Designing a minibinder for a rhodanese domain protein

The target, from rhodanese domain-containing protein CG4456-like isoform X4 of Hetaerina americana: MMKWSIFFAAVSTVFWVSRAMEHTDLDYNELIEVRKSRDILLIDVRNRDELEGGSIPDSINVPLGELEAALKMDDQEFETQYKHKKPEKDAEIVFSCRSGNRSRRAMDLARTLGYDKSKHYIGGWLDWAEKTKN

The starting binder, a 93-residue minibinder: SGRDRRYYRRARRLARQIERAARNPGNQRQVERLLRRLARVIKRWAPGSGEINGIVEDLQDFVGDPRARRKFLKSVKDLQKALRKYYRRRLAQ

Backbone model:
């Protein structure tokens, strides 16, 4: 009897941790749904010249090489440089790049800086452009 | 300049070789070797091009993943366009 109770508690804890980790990686449909259902900040971490070919609507651009300094600078400096209010630590930020690698690194960095609701769009600009072309 | 022309020709040739080799999934080791050579050329010629370096980084991530094959082939074509665009901008300077 007592062994089974410990087993159920341990299994529940592992299941909960696994489910929490799965919520950080958004595909296209999940990104669309999240943007409809709640207020998120989409940050494109591509380099500035990559945006010449297009960007996801209502995103801001903070190149990955600038991201740590950007999240550490004061609010007014951030707003002047990126034309957007600096996100609060509890903000839900979704990072995007071209294909998913840089945005995962951006998410991991932001989480180390206390942005614990950070996620990333795994498909990136390649996926977005393909799914939204006429 | 003559330097830009030599680098562009070398990078273009490598990108075309990568495209041809990548048509057969059995050529993965050859594609990886060509991609390493291309990355070295880009580091010497166009280290400041975010577009070119971003595409090269994606190619390096995709090359070992069979599920990313379509993205790989598209990205090789995007690279060829980016190389030509960068070269034309260098000539205008």
């Amino acid at each position: 009897m007592m062994k089974w109770s410990i087993f159920f508690a341990a299994v529940s804890t592992v299941f909960w941790v696994s489910r929490a980790m799965e919520h950080t990686d958004l595909d296209y449909n999940e990104l669309i749904e999240v943007r409809k259902s709640r207020d998120i900040l989409l940050i494109d971490v591509r380099n500035r010249d990559e945006l010449e070919g297009g960007s996801i609507p209502d995103s801001i651009n903070v190149p990955l090489g600038e991201l740590e300094a950007a999240l550490k600078m004061d609010d007014q400096e951030f707003e002047t440089q990126y034309k957007h209010k600096k996100p609060e630590k509890d903000a839900e930020i979704v990072f995007s790049c071209r294909s998913g690698n840089r945005s995962r690194r951006a998410m991991d960095l932001a989480r180390t800086l206390g942005y614990d609701k950070s996620k990333h769009y795994i498909g990136g600009w390649l996926d977005w452009a393909e799914k939204t072309k006429n | 300049s003559g330097r830009d022309r030599r680098y562009y020709r070398r990078a273009r040739r490598l990108a075309r070789q990568i495209e041809r080799a990548a048509r057969n999934p059995g050529n993965q080791r050859q594609v990886e070797r060509l991609l390493r050579r291309l990355a070295r050329v880009i580091k010497r010629w166009a280290p400041g091009s975010g577009e070119i370096n971003g595409i090269v980084e994606d190619l390096q991530d995709f090359v070992g993943d069979p599920r990313a094959r379509r993205k790989f082939l598209k990205s090789v074509k995007d690279l060829q366009k980016a190389l030509r665009k960068y070269y034309r901008r260098r000539l205008a300077q």

The site comprises target Asp49, Glu50, Glu52, Asn101, Arg102, Arg105, Leu126 and Glu130 in helices, and Asn47, Arg98 and Ser99 in loops. The binder faces it with helices 3 and 4. All structures and binding effects here are computed, not measured. Each step alters the template, the best design so far, and substitutions always refer to the binder.

What does E51V do in helix 3, where Glu51 makes a backbone hydrogen bond to target Asp49?

Prediction: It is strongly advantageous and enters the template. Val51 keeps the bond and also packs against target Asp49 and Glu50. It probably helps by adding a compact surface and removing a negative charge beside two acids.

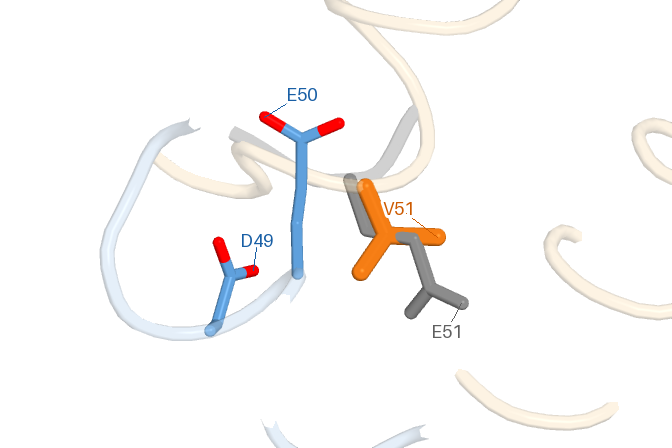
E51V beside target Asp49 and Glu50, with the old side chain gray, the new one orange and target residues blue. Each close-up shows one of several predicted models, with close polar atoms joined by dashes; the text follows the consensus of the predictions, so the two can differ.

In helix 4, Ser75 hydrogen-bonds to target Arg98, Asp78 forms a salt bridge with it, and Arg89 pairs with target Glu52. What follows from S75I/D78Q/R89K?

Prediction: The set is severely damaging, leaving no reliable binding arrangement. Weakening two links to Arg98 is a plausible cause, though no substitution is isolated.

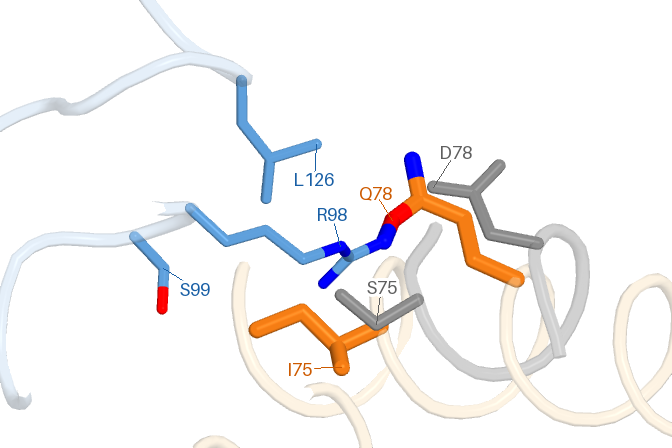
D78Q and S75I with target Arg98, Ser99 and Leu126.

How does V51N/F62H/D78Q fare, given that Val51 lies against target Asp49 and Glu50, helix 3's Phe62 against target Ser99, and Asp78 pairs with target Arg98?

Prediction: Heavy damage results, and the binder cannot be placed with confidence. Two nonpolar contacts turn polar and a charge disappears, any of which could matter.

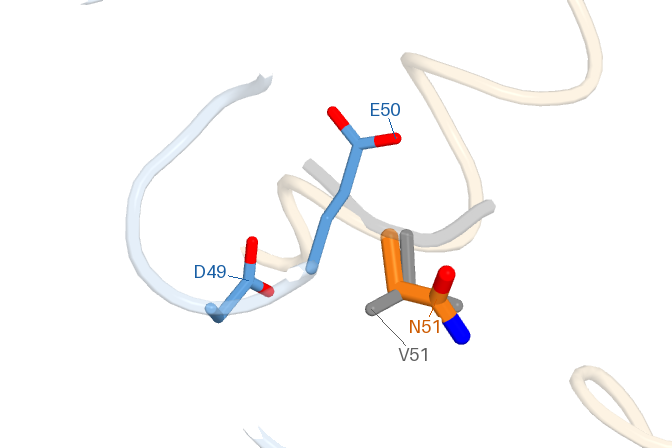
V51N with target Asp49 and Glu50.

Gly54 in helix 3 grazes target Glu50 and Arg102, while Phe62 meets target Ser99 and Asp78 target Arg98. What about G54K/F62L/D78E?

Prediction: This is very damaging, with no dependable complex. Lysine may crowd the interface, though the lost ring or lengthened acid could also be responsible.

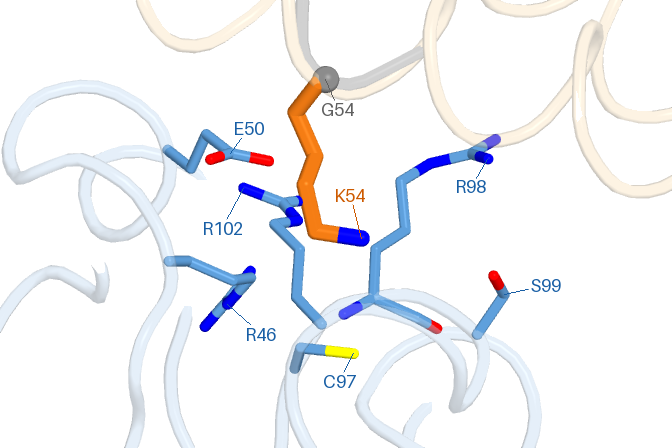
G54K laid onto the template's pose, with target Arg46, Glu50, Cys97, Arg98, Ser99 and Arg102.

What happens with S75G alone, at the serine that hydrogen-bonds to target Arg98?

Prediction: The change is strongly damaging. Gly75 hardly reaches Arg98, so the missing hydroxyl is a likely cause, and glycine may also loosen the helix.

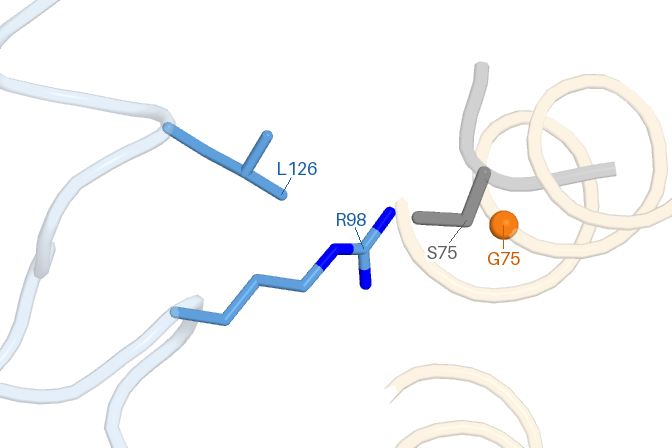
S75G with target Arg98 and Leu126.

Gly50 in helix 3 makes a backbone hydrogen bond to target Asp49. What is the effect of G50E?

Prediction: It proves highly damaging. The binder shifts, and its new glutamate only brushes target Asn47, Gly65 and Arg102. Binder positions 50 and 51 both lose their bonds to Asp49, and new contacts with target Asn47, Asn101 and Leu126 do not compensate. A long acid probably fits poorly against this acidic patch.

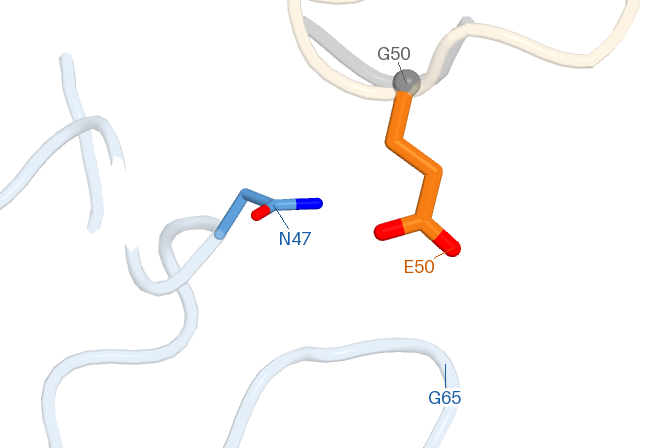
G50E with target Asn47 and Gly65, the old binder laid onto the new pose.

And S75K, again replacing the hydrogen-bond partner of target Arg98?

Prediction: The damage is large, and no convincing placement emerges. Like glycine, lysine lacks the hydroxyl, and it also brings bulk and positive charge toward an arginine.

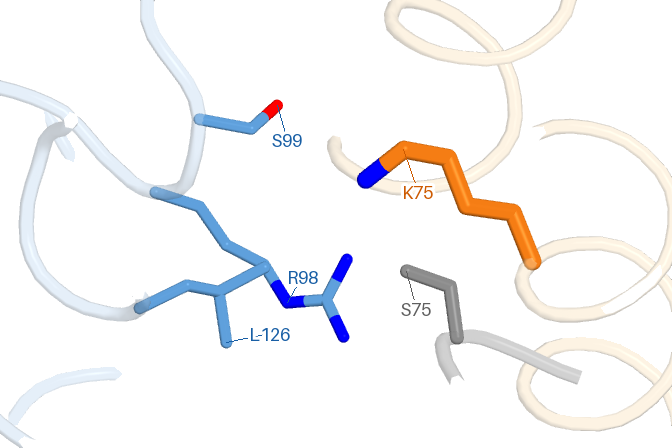
S75K with target Arg98, Ser99 and Leu126.

What comes of G54A, where the glycine lightly touches target Glu50 and Arg102?

Prediction: It is advantageous and joins the template. Ala54 makes the same light contacts, while binder Phe62 gains packing on target Leu126 and binder Asp61 loses its packing on target Asn101. Alanine may steady helix 3 while remaining small enough to fit.

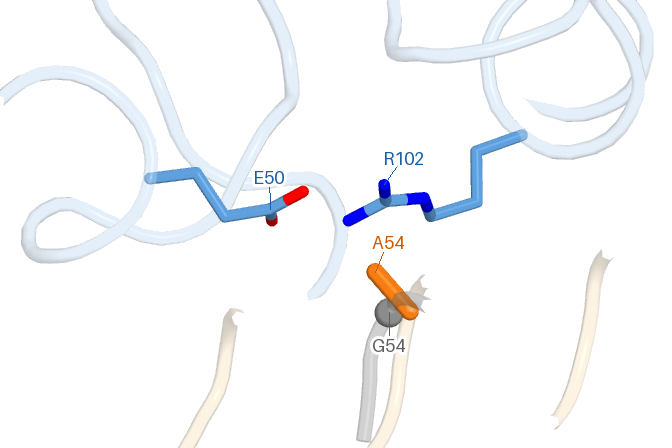
G54A with target Glu50 and Arg102.

Ile55 in helix 3 rests against target Arg98. How does I55Y compare?

Prediction: Tyrosine is severely damaging, and the model finds no trustworthy pose. The ring may be too large for the space beside Arg98.

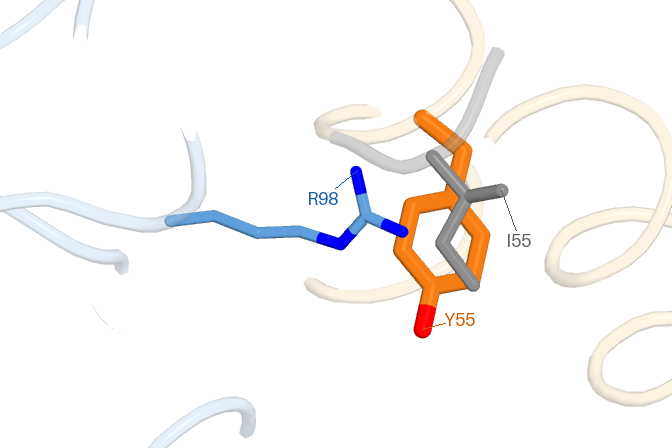
I55Y with target Arg98.

What does G2R/D61N/L73R do, when Asp61 in helix 3 hydrogen-bonds to target Asn101, and neither Gly2 in helix 1 nor Leu73 in helix 4 has a steady target contact?

Prediction: The combination is advantageous and becomes the template. Asn61 only skims Asn101, and neither arginine makes lasting contact. The contacts do not explain the gain, and no single substitution can be credited.

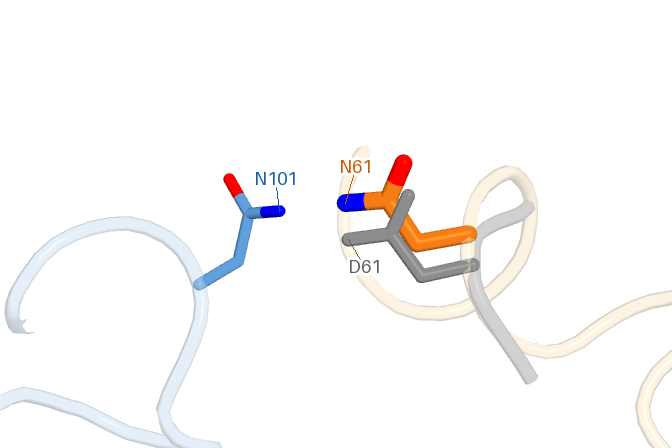
D61N with target Asn101.

Loop residue Ser49 brushes target Asp49, Val51 packs against target Asp49 and Glu50, and Phe62 against target Ser99 and Leu126. What of S49D/V51A/F62E?

Prediction: Together they are very damaging, with no credible complex. Possible causes are an acid placed near the target's acids and the loss of nonpolar surface at two positions.

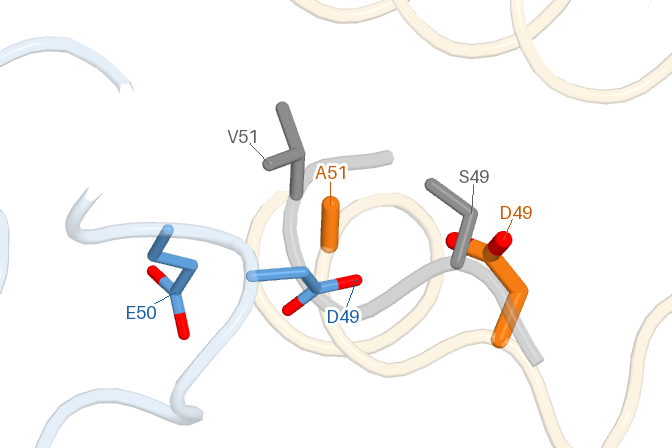
V51A and S49D with target Asp49 and Glu50.

How does V51E/K74N/K85Q perform? Val51 covers target Asp49 and Glu50, while in helix 4 Lys74 grazes target Leu126 and Lys85 target Glu52.

Prediction: It is damaging. Glu51 retains only the backbone bond, Asn74 and Gln85 lack steady contacts, and binder Phe62 leaves Leu126. This agrees with the earlier preference for valine, though the lost lysines may contribute.

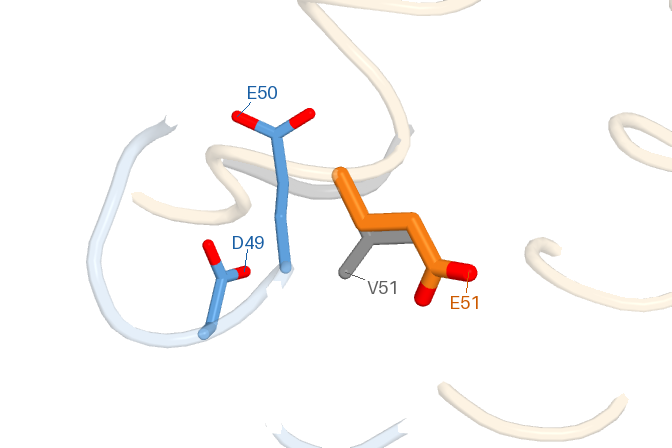
V51E with target Asp49 and Glu50.

Asp58 in helix 3 forms a salt bridge with target Arg98 and a hydrogen bond with target Ser99. What follows from D58S?

Prediction: Severe damage follows, and the binder's position becomes uncertain. Serine is shorter and uncharged, so it probably cannot serve both partners.

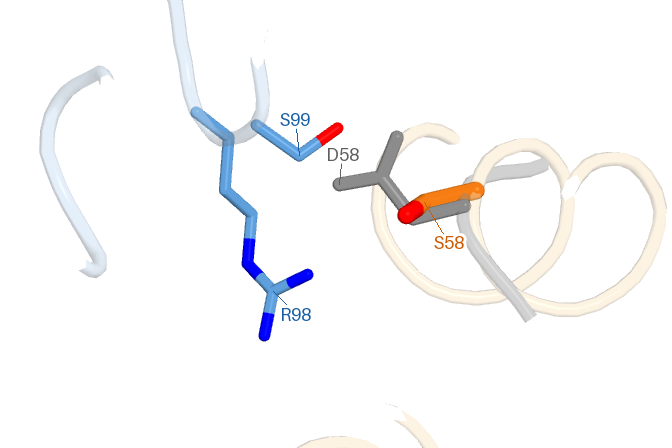
D58S laid onto the template's pose, with target Arg98 and Ser99.

What about E57W in helix 3, where the glutamate pairs with target Arg105?

Prediction: It is strongly damaging. Trp57 makes only glancing contact with target Asn101 and Arg105, apparently too little to replace the salt bridge.

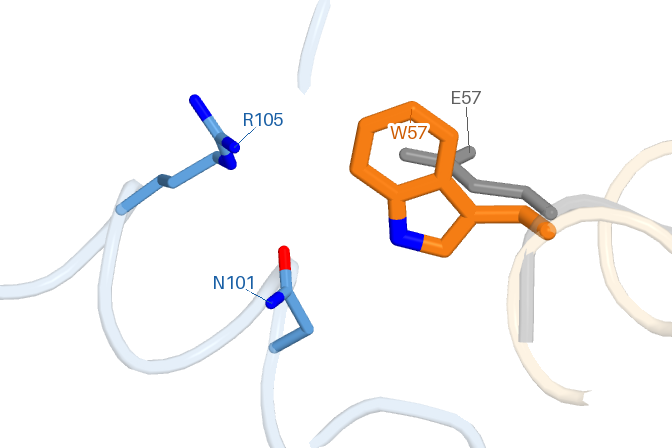
E57W with target Asn101 and Arg105.

Ile55 lies against target Arg98, Asp58 engages target Arg98 and Ser99, and Lys74 grazes target Leu126. What does I55A/D58E/K74Y bring?

Prediction: The trio is highly damaging and yields no reliable pose. Although the charge at 58 survives, a longer acid and a smaller neighbour may spoil the fit around Arg98. The tyrosine's share is unknown.

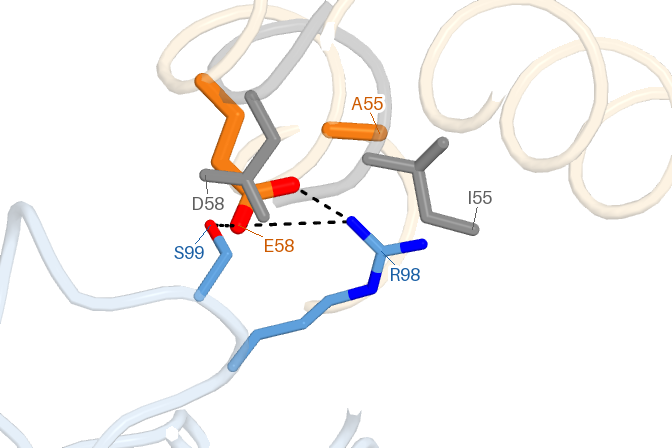
D58E and I55A with target Arg98 and Ser99.

How does N61Q/R70M/S75I fare, with Asn61 skimming target Asn101, helix 4's Arg70 paired with target Glu130, and Ser75 bonded to target Arg98?

Prediction: The result is strongly damaging. Gln61 packs against Asn101 and Ile75 against target Leu126, but Met70 has no steady contact and binder Phe62 leaves Leu126. The new packing seems not to repay the lost salt bridge and hydrogen bond.

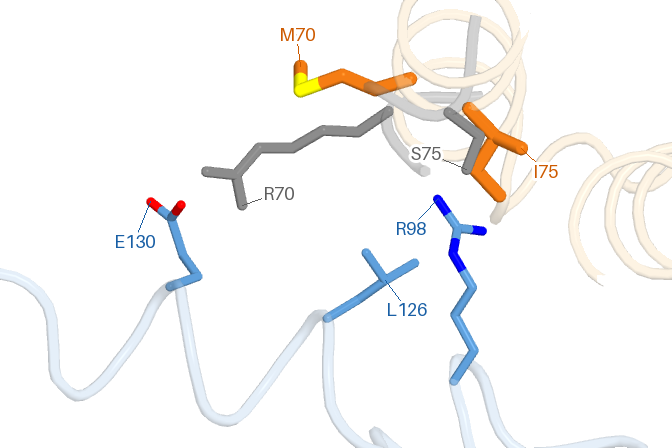
S75I and R70M with target Arg98, Leu126 and Glu130.

What is the effect of F62P, where the ring packs against target Ser99 and Leu126?

Prediction: It is severely damaging. Pro62 has no lasting target contact, and the binder shifts. Its Val63 meets target Gly100, its Arg67 nears the like-charged target Lys131, and its Arg70 parts from target Glu130. Proline removes the ring and probably distorts helix 3.

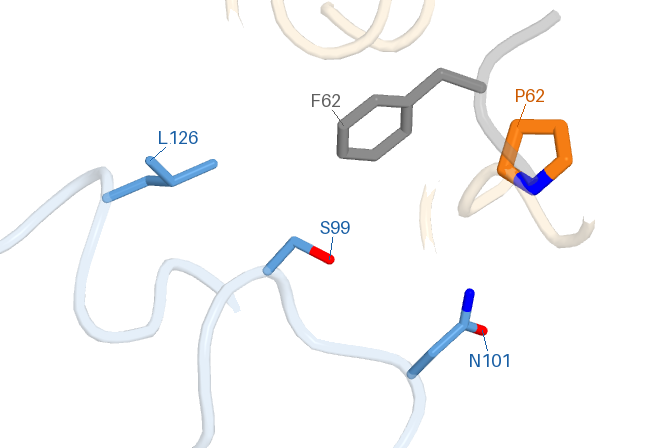
F62P with target Ser99, Asn101 and Leu126.

The best design carries G2R/E51V/G54A/D61N/L73R and is predicted to be far better than the start, with a confidently modelled interface: SRRDRRYYRRARRLARQIERAARNPGNQRQVERLLRRLARVIKRWAPGSGVINAIVEDLQNFVGDPRARRKFRKSVKDLQKALRKYYRRRLAQ

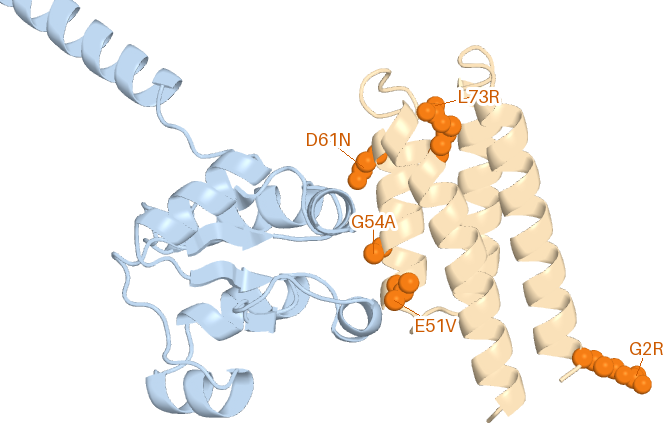
The final complex, with the target pale blue, the binder pale orange and side chains that differ from the start as orange spheres.

For this target, the predictions favor a close fit around its Arg98, using binder Ile55 for packing, Asp58 and Asp78 for salt bridges, and Ser75 for a hydrogen bond. Near target Asp49 and Glu50, they favor small or compact uncharged residues: Gly50, Val51 and Ala54. The best design also keeps Phe62 against target Ser99 and Leu126, and pairs Glu57 with target Arg105, Arg70 with target Glu130, and Arg89 with target Glu52. Asp78, Arg70 and Arg89 change only in combinations, so their individual worth is less certain.

The predictions argue against acids at binder positions 50 and 51, a bulky ring at 55, proline at 62, removal of the acid at 57 or 58, and loss of the hydroxyl at 75.